Mutating a minibinder against a YadA-like membrane anchor protein

The target is a trimeric autotransporter adhesin YadA-like C-terminal membrane anchor domain-containing protein from Negativicutes: MDNQVASNSSNITNLNGRVNNLDSKVNKVGAGAAALAALHPLDFDPEDKWDFAVGYGNYRDANSVAVGAFYRPDDDTMFSVGTNFGNGENMINAGVSFKFGPKGKSQVRPGSTQEITELRATVARQDDQLKKQDSEIKELKAMVQQLMAKQDKQATTK

The starting design is a 66-residue minibinder: SAEASLEVAKRQFEVMAKIGDLELYKGDNYLVARAGNKYLAFTIRDGELFVLETTDEDEVKAFLNN

Here is the predicted structure of the unmutated complex.
Amino acid sequence: MDNQVASNSSNITNLNGRVNNLDSKVNKVGAGAAALAALHPLDFDPEDKWDFAVGYGNYRDANSVAVGAFYRPDDDTMFSVGTNFGNGENMINAGVSFKFGPKGKSQVRPGSTQEITELRATVARQDDQLKKQDSEIKELKAMVQQLMAKQDKQATTK
Amino acid sequence: SAEASLEVAKRQFEVMAKIGDLELYKGDNYLVARAGNKYLAFTIRDGELFVLETTDEDEVKAFLNN
């Protein structure tokens, strides 16, 4: 009755402490998740492809701050990273977003006969240029890869 | 800890700098990310991590010195 009761009481005290610590951790994680969820990019601007964001989250008695960056190399692509801090439960996120949909050549409005005629003539000329542009695109991709490797070295050495 | 949080931020911004045109300035207790005229700065003071977002370079300098 004596040693077993004392051991059980100690175990109950330890379990209560662990439950309180877990409850605190849940609150801090909740606050961090709320802070990260507040990070949003602004509208795409081809002259300003980076967005920095700061967010704040509160959950019950816990608080957190989040920071992140969004990079949109073009209108259809976004890279994101984010992290939270300020309460001891740090989290990170990262993401890539793409647009999928019609992204064709210039659209011709119905009912514009002159524009349709000019577009047909342009398409015929562009047919001959597609082979040439495909070759130039392959060369440009190689140059971009070299530039990205060069940017990587410059960012690393800086 | 504030030091651990700063190190995480440094590594994340290093990855992003490989993807785009981003300048990073790093020290033992600070990080500054610059994109054009925009700055995101981190500094540690008294064991806590502080963050500033601004377009004013003089404000960044003051932030890091305090």
């Amino acid at each position: 009755m004596d040693n077993q009761v004392a051991s059980n009481s100690s175990n109950i005290t330890n379990l209560n402490g662990r439950v309180n610590n877990l409850d605190s951790k849940v609150n801090k994680v909740g606050a961090g998740a709320a802070a990260l969820a507040a990070l949003h990019p602004l509208d795409f601007d081809p002259e300003d492809k980076w967005d920095f964001a700061v967010g704040y989250g509160n959950y019950r008695d816990a608080n957190s701050v989040a920071v992140g960056a969004f990079y949109r190399p073009d209108d259809d692509t976004m890279f994101s990273v984010g992290t939270n801090f300020g309460n001891g439960e740090n989290m990170i996120n990262a993401g890539v977003s793409f647009k999928f949909g019609p992204k064709g050549k210039s659209q011709v409005r119905p009912g514009s006969t002159q524009e349709i005629t000019e577009l047909r003539a342009t398409v015929a000329r562009q047919d001959d240029q597609l082979k040439k542009q495909d070759s130039e695109i392959k060369e440009l991709k190689a140059m971009v890869q070299q530039l990205m490797a060069k940017q990587d070295k410059q960012a690393t050495t800086k | 800890s504030a030091e651990a949080s700063l190190e995480v931020a440094k590594r994340q911004f290093e990855v992003m700098a490989k993807i785009g045109d981003l300048e990073l300035y790093k020290g033992d207790n600070y990080l500054v990310a610059r994109a054009g005229n925009k700055y995101l700065a981190f500094t540690i003071r008294d064991g806590e991590l502080f963050v500033l977002e601004t377009t004013d370079e003089d404000e960044v300098k003051a932030f890091l010195n305090n």

The site lies mostly on the target's β-strands, which present aromatic W50, F52, Y71, F79 and F85 among aliphatic V54, V67, A69, V81 and I92. Polar target residues include D48, D51, T83 and N90. The binder meets this surface with its first helix, the following loop and three strands. All structures and binding outcomes here come from prediction, and none has been measured.

Each step mutates the parent, meaning the best design so far. Residues below belong to the binder unless marked as the target's.

1. A9->I. A9, in the first helix, has no steady contact with the target. The modelled interaction gets stronger, and this design becomes the parent. I9 reaches target V67, T83 and F85, although V51 loses its contact with target V67. The larger, branched side chain probably fills hydrophobic space that alanine leaves open.

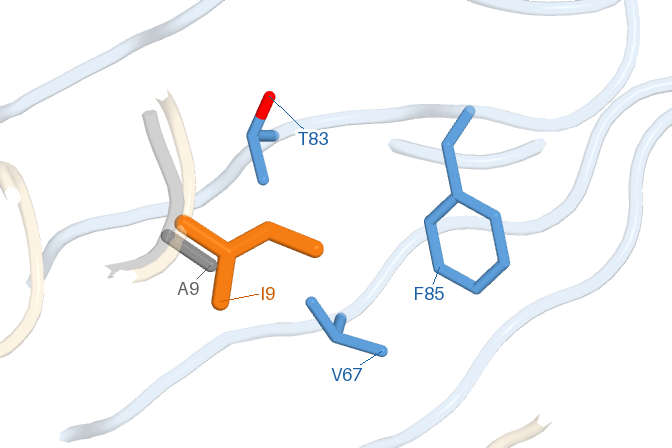
A9->I beside target V67, T83 and F85, with the old side chain gray, the new one orange and target residues blue. Here and below, any dashes link polar atoms that lie close in one sampled model; the text goes by what most predictions agree on, which may be fewer bonds.

2. S5->A/K18->E/I19->L/E53->K. S5 hydrogen-bonds to target N90, I19 rests on target Y71 and F79, and E53 lies against target F52; K18 has no steady partner. The set is predicted to weaken binding greatly, and the parent stays. No reliable pose emerges, so contacts cannot show whether the two charge reversals or the milder mutations are responsible.

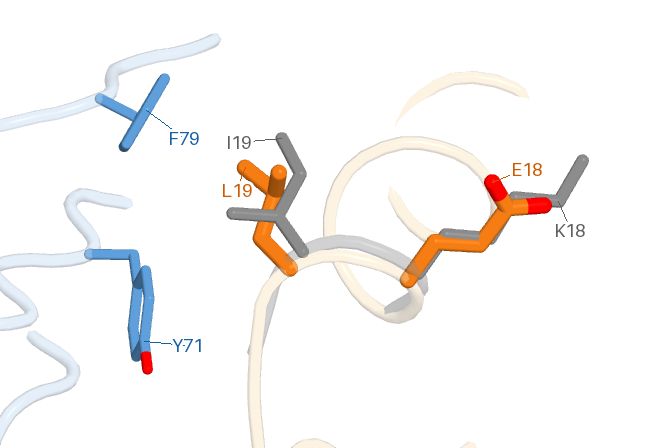
I19->L and K18->E, with target Y71 and F79.

3. F13->I/I19->W/L22->F/A33->T. F13 touches target F52 and A69, I19 target Y71 and F79, and L22 target W50 and F52, while A33 grazes target F52. This is a far poorer predicted binder and is dropped. It cannot be placed on the target with confidence. Reshaping so many side chains around the target's aromatic rings may spoil the fit, even though most stay hydrophobic.

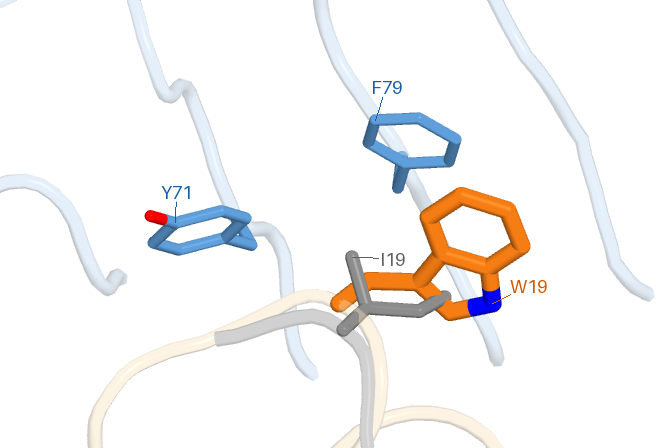
I19->W laid onto the parent's pose, with target Y71 and F79.

4. S5->A/I9->A/K18->E. S5 hydrogen-bonds to target N90, I9 covers target V67, T83 and F85, and K18 makes no lasting contact. The predicted effect is negative, so the parent is kept. A5 only brushes target F85 and N90, and neither A9 nor E18 engages the target. V51 regains target V67, but M16 loses target S80. Undoing step 1 is the likeliest cause.

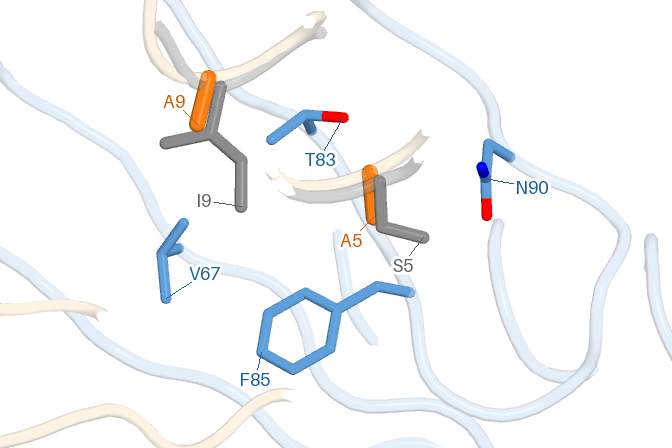
I9->A and S5->A, with target V67, T83, F85 and N90.

5. S5->A/I19->L/F42->L. S5 bonds to target N90, I19 sits against target Y71 and F79, and F42, on the third strand, touches target V67. Together the mutations are predicted to boost binding, and all three carry forward. A5 gives up the hydrogen bond, while L19 keeps both aromatic contacts and adds a backbone hydrogen bond to target Y71. L42 spans target V67 and F85. Elsewhere, Q12 gains a hydrogen bond to target T83, A33 meets target F52 and V51 meets target V67, suggesting that the whole face seats more closely. In hindsight, E53->K is the main suspect in step 2, since its companions have now all appeared in designs that hold a pose.

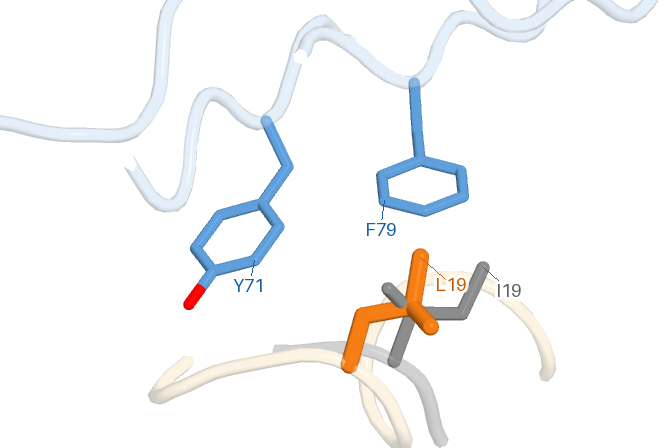
I19->L, with target Y71 and F79.

6. G20->W/A35->L/K38->Q/E53->I. G20 skims target W50 and Y71, A35 sits against target W50 and F52, and E53 touches target F52. K38 forms salt bridges with target D48 and D51, hydrogen-bonds to the backbone of target W50 and leans on target F52. The modelled interaction gets much weaker, and nothing is retained. There is no dependable pose to inspect. Glutamine lacks the charge for salt bridges, and bulk at positions 20 and 35 could crowd target W50.

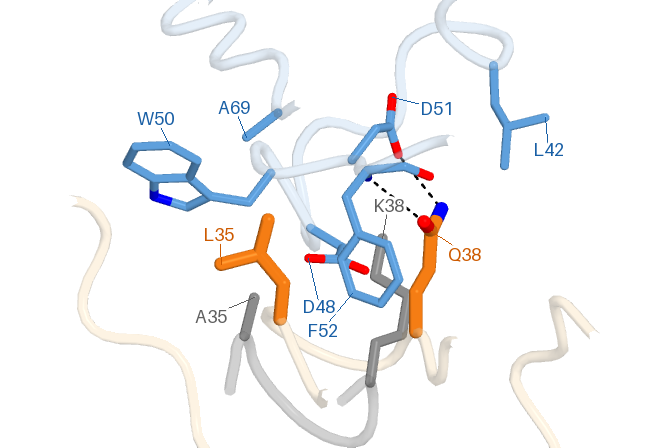
K38->Q and A35->L, with the target's L42, D48, W50, D51, F52 and A69.

7. Q12->K/M16->L/R45->K/F50->K. Q12 lies against target V81 and I92 and hydrogen-bonds to target T83 and the backbone of target G82 and N93. M16 touches target W50, F79, S80 and V81; R45 and F50 have no steady target contacts. The combination is predicted to diminish binding sharply and is set aside. Its placement is uncertain. A glutamine amide both donates and accepts hydrogen bonds, whereas lysine's amine only donates, and leucine may lack the reach of methionine.

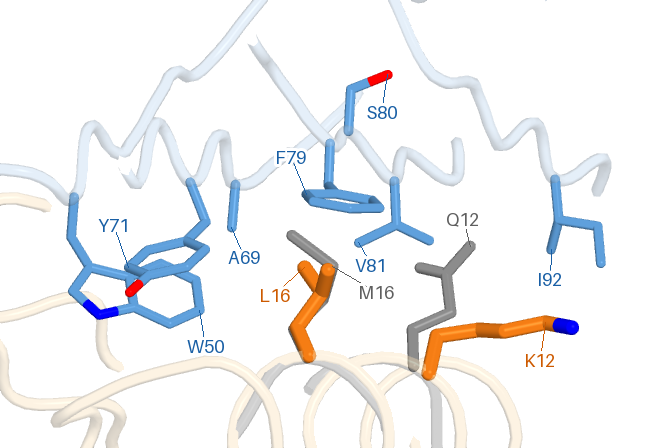
M16->L and Q12->K, with target W50, A69, Y71, F79, S80, V81 and I92.

8. A5->I/R34->K/Y39->P/L42->V. A5 lightly touches target F85 and N90, R34 and Y39 graze target F52, and L42 contacts target V67 and F85. The predicted effect is strongly negative, leaving the parent in place. I5 settles against target F85 and N90 and K34 still grazes target F52, but P39 and V42 make no steady contact. Valine appears too short at 42, and proline, lacking a backbone NH, may disrupt the third strand.

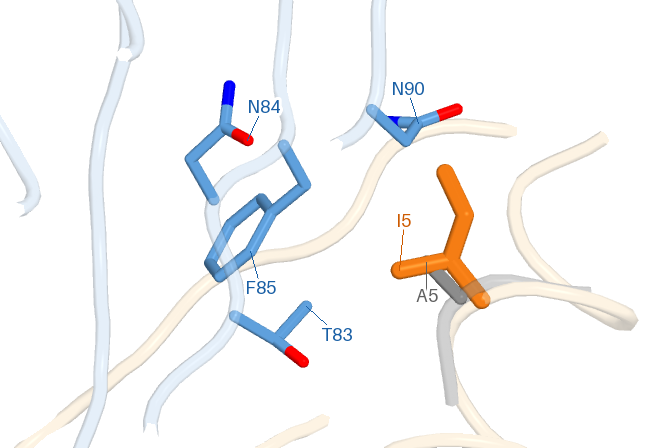
A5->I with the parent laid onto the new pose, showing target T83, N84, F85 and N90.

9. Q12->K/M16->L/F50->K. Q12 supplies hydrogen bonds to target G82, T83 and N93, M16 lies among target W50, F79, S80 and V81, and F50 has no steady partner. The variant is a much poorer predicted binder and is discarded. As in step 7, no trustworthy pose appears, so that loss does not require R45->K. The helix mutations are the natural suspects, though an effect of F50->K on the binder's fold cannot be excluded.

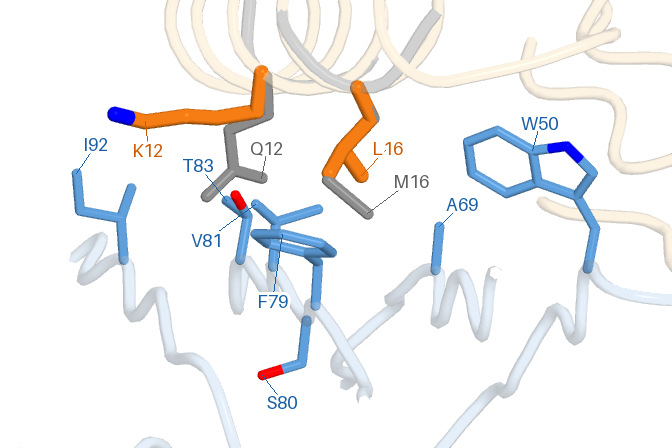
M16->L and Q12->K laid onto the parent's pose, with target W50, A69, F79, S80, V81, T83 and I92.

10. L22->M/Y39->R/L40->A. L22 contacts target W50 and F52; L40 also rests on target F52, which Y39 only brushes. These mutations are predicted to weaken binding, and the parent stands. M22, R39 and A40 keep the same partners, but L42 loses target V67. The contacts say little about the cause, though alanine at 40 probably buries less of the target's ring than leucine does.

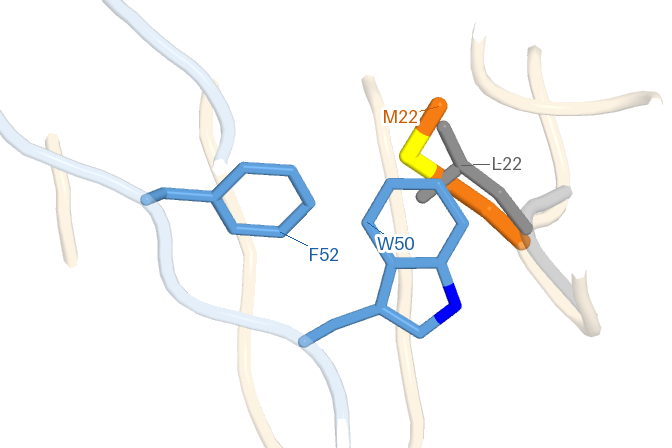
L22->M, with target W50 and F52.

11. L42->F. L42 bridges target V67 and F85, and the mutation restores the starting residue. The modelled interaction gets far weaker, so leucine stays. F42 touches target V67 alone, Q12 loses its hydrogen bond to target T83, and A33 loses target F52. This single mutation undoes several contacts gained in step 5, supporting a role for leucine there. The rigid ring may keep the binder from seating closely.

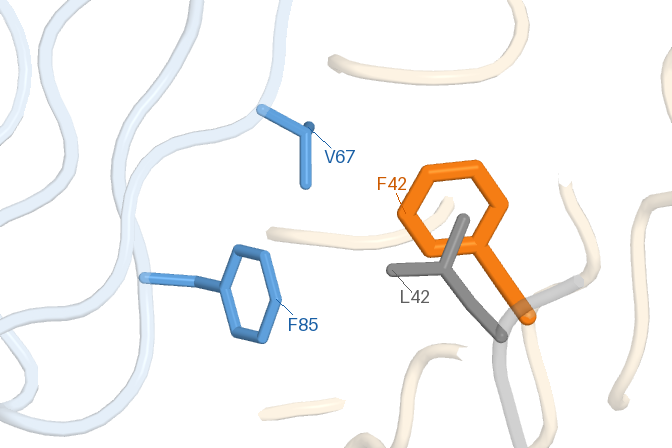
L42->F, with target V67 and F85.

12. I9->A/N37->D/L42->F/T43->V. I9 and L42 share target V67 and F85, and I9 also meets target T83; N37 and T43 have no steady contacts. The predicted effect is large and negative, and the set is dropped. No convincing pose is found. I9->A and L42->F each go against a preference seen in a single mutation, which may be enough to explain the result.

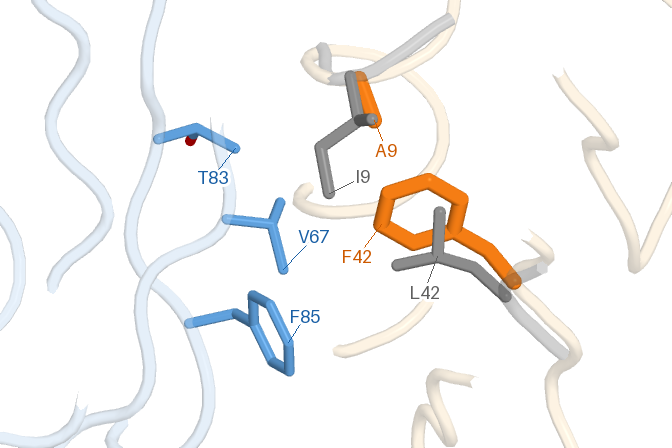
I9->A and L42->F, with target V67, T83 and F85.

13. S1->E/Q12->E/L22->P. S1 just reaches target N90, Q12 hydrogen-bonds to target G82, T83 and N93, and L22 covers target W50 and F52. The mutations are predicted to diminish binding greatly and are not kept. The binder shifts on the target, with E1 still grazing target N90. E12 retains target V81, T83 and I92 but loses the backbone hydrogen bonds, plausibly because a carboxylate cannot donate them. P22 touches only target W50, and D21 loses its backbone hydrogen bond to that residue, suggesting a distorted loop.

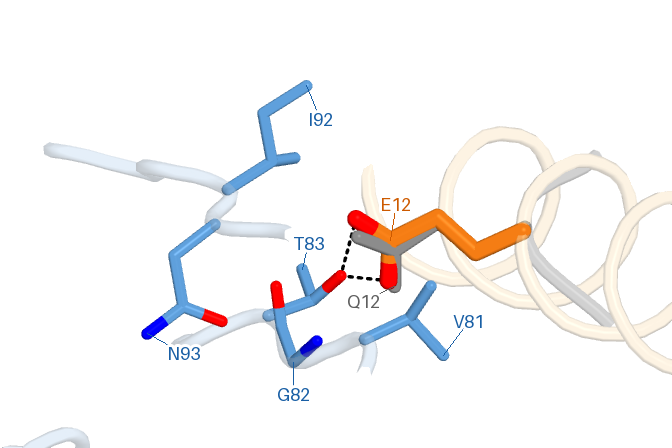
Q12->E, with target V81, G82, T83, I92 and N93.

14. D56->S. D56 sits in a loop without a steady target contact. Predicted binding is essentially unchanged, and the parent keeps D56. S56 does not engage the target either, which probably explains why removing this charge matters so little.

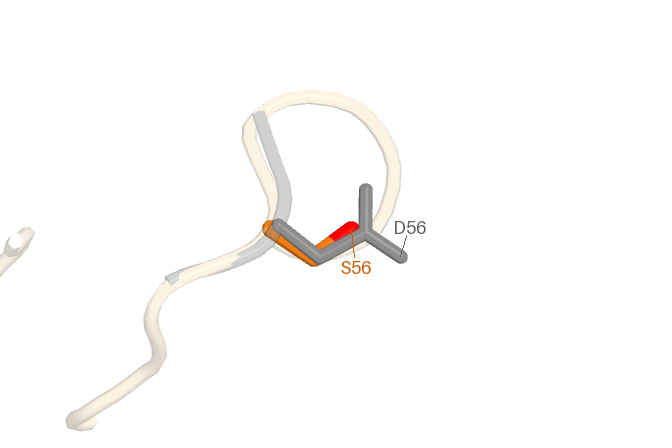
D56->S, with no target residue close enough to draw.

15. A33->V/K38->E/V51->T. A33 touches target F52, and V51 target V54 and V67. K38 pairs with target D48 and D51 and bonds to the backbone of target W50. The result is a far poorer predicted binder, so the parent remains. V33 keeps target F52, and T51 keeps its partners and adds target F85. E38 still touches target F52, but loses the salt bridges and hydrogen bond and puts a negative charge near target D48. That reversal is the most plausible cause, although it is not tested alone.

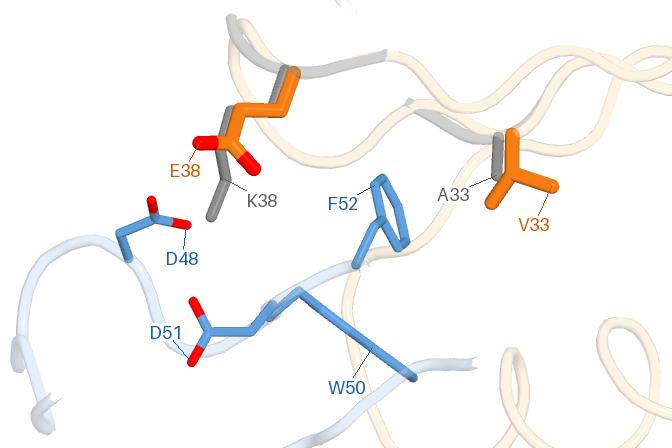
K38->E and A33->V, with target D48, W50, D51 and F52.

16. I9->M/F13->N/A35->K. I9 lies against target V67, T83 and F85, F13 against target F52 and A69, and A35 against target W50 and F52. The set is predicted to weaken binding severely and is discarded. The pose is too uncertain to assign contacts. Asparagine removes a broad nonpolar surface and lysine brings length and charge to a small residue's place, both probably unsuited to the area around target F52.

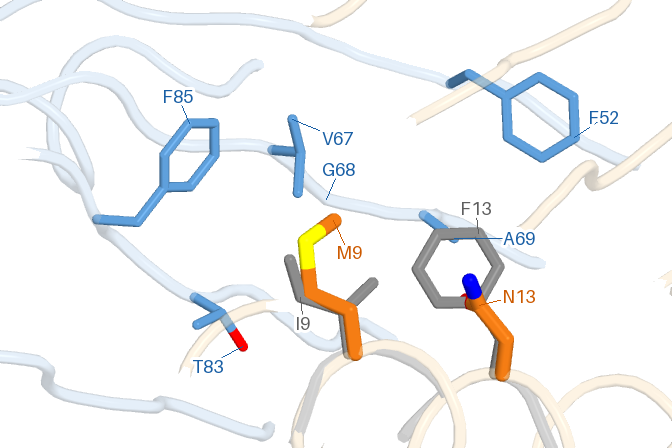
I9->M and F13->N laid onto the parent's pose, with target F52, V67, G68, A69, T83 and F85.

17. F13->L/L19->V/K38->E/L40->F. F13, K38 and L40 all touch target F52, K38 also pairs with target D48 and D51, and L19 rests on target Y71 and F79. The modelled interaction gets much weaker, and the parent is unchanged. No reliable placement results. As in step 15, glutamate at 38 would face acidic target residues, though the three changes in hydrophobic shape may also contribute.

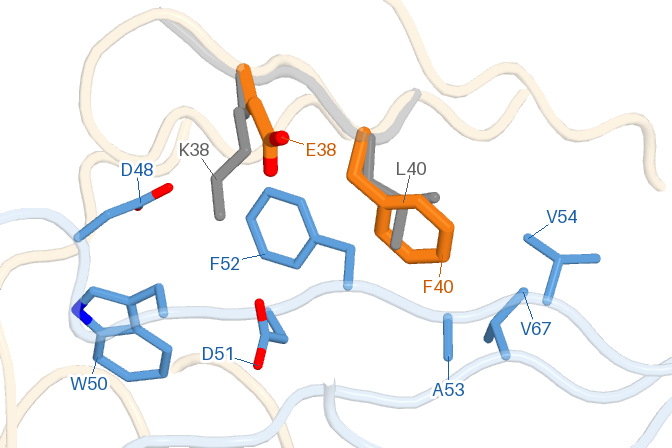
K38->E and L40->F laid onto the parent's pose, with target D48, W50, D51, F52, A53, V54 and V67.

18. S1->P/L22->M/Y39->F/E53->L. S1 grazes target N90 and Y39 target F52; L22 contacts target W50 and F52, and E53 lies against target F52. The combination is predicted to strengthen binding and becomes the parent. P1, M22 and F39 keep their predecessors' contacts, while L53 reaches target V54 as well as F52. L42 loses target V67. Replacing a carboxylate with leucine beside this nonpolar patch is a likely source of the gain, but no variant isolates it, and the similar E53->I does not rescue the other mutations in step 6.

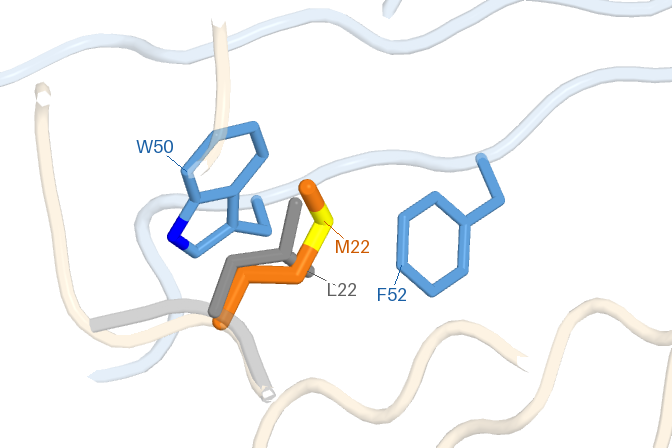
L22->M, with target W50 and F52.

The best design overall is the one from step 18: PAEAALEVIKRQFEVMAKLGDMELYKGDNYLVARAGNKFLALTIRDGELFVLLTTDEDEVKAFLNN

It carries S1->P/S5->A/A9->I/I19->L/L22->M/Y39->F/F42->L/E53->L. It is a far better predicted binder than the starting design, and its interface is modelled with confidence.

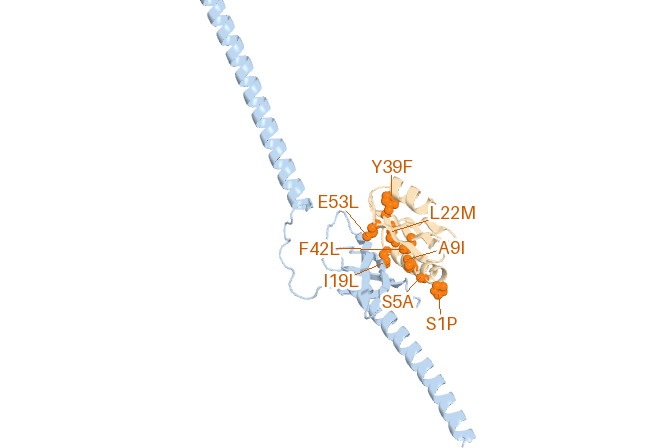
The whole final complex, with the target pale blue, the binder pale orange and side chains that differ from the start as orange spheres.

The predictions favor a closely fitted hydrophobic face against this target. The clearest evidence, from single mutations, is for isoleucine over alanine at 9 and leucine over phenylalanine at 42, both near target V67 and F85. L49 and V51 complete that patch. Around target W50 and F52, the favored design combines aromatic F13, flexible M16 and M22, small A33 and A35, and aliphatic L40 and L53, while L19 covers target Y71 and F79. Two polar residues also appear important: an amide at 12 to hydrogen-bond with the target backbone, and a positive charge at 38 beside target D48. Apart from positions 9 and 42, these preferences rest on contacts and grouped mutations.

The predictions disfavor designs with an acid at 38, a charge at 12, proline at 22 or 39, bulk at 35, or a replacement for F13, although each of these comes with other mutations. Size appears to matter as much as hydrophobicity: position 42 is best served by leucine, with valine seemingly too short and phenylalanine too bulky.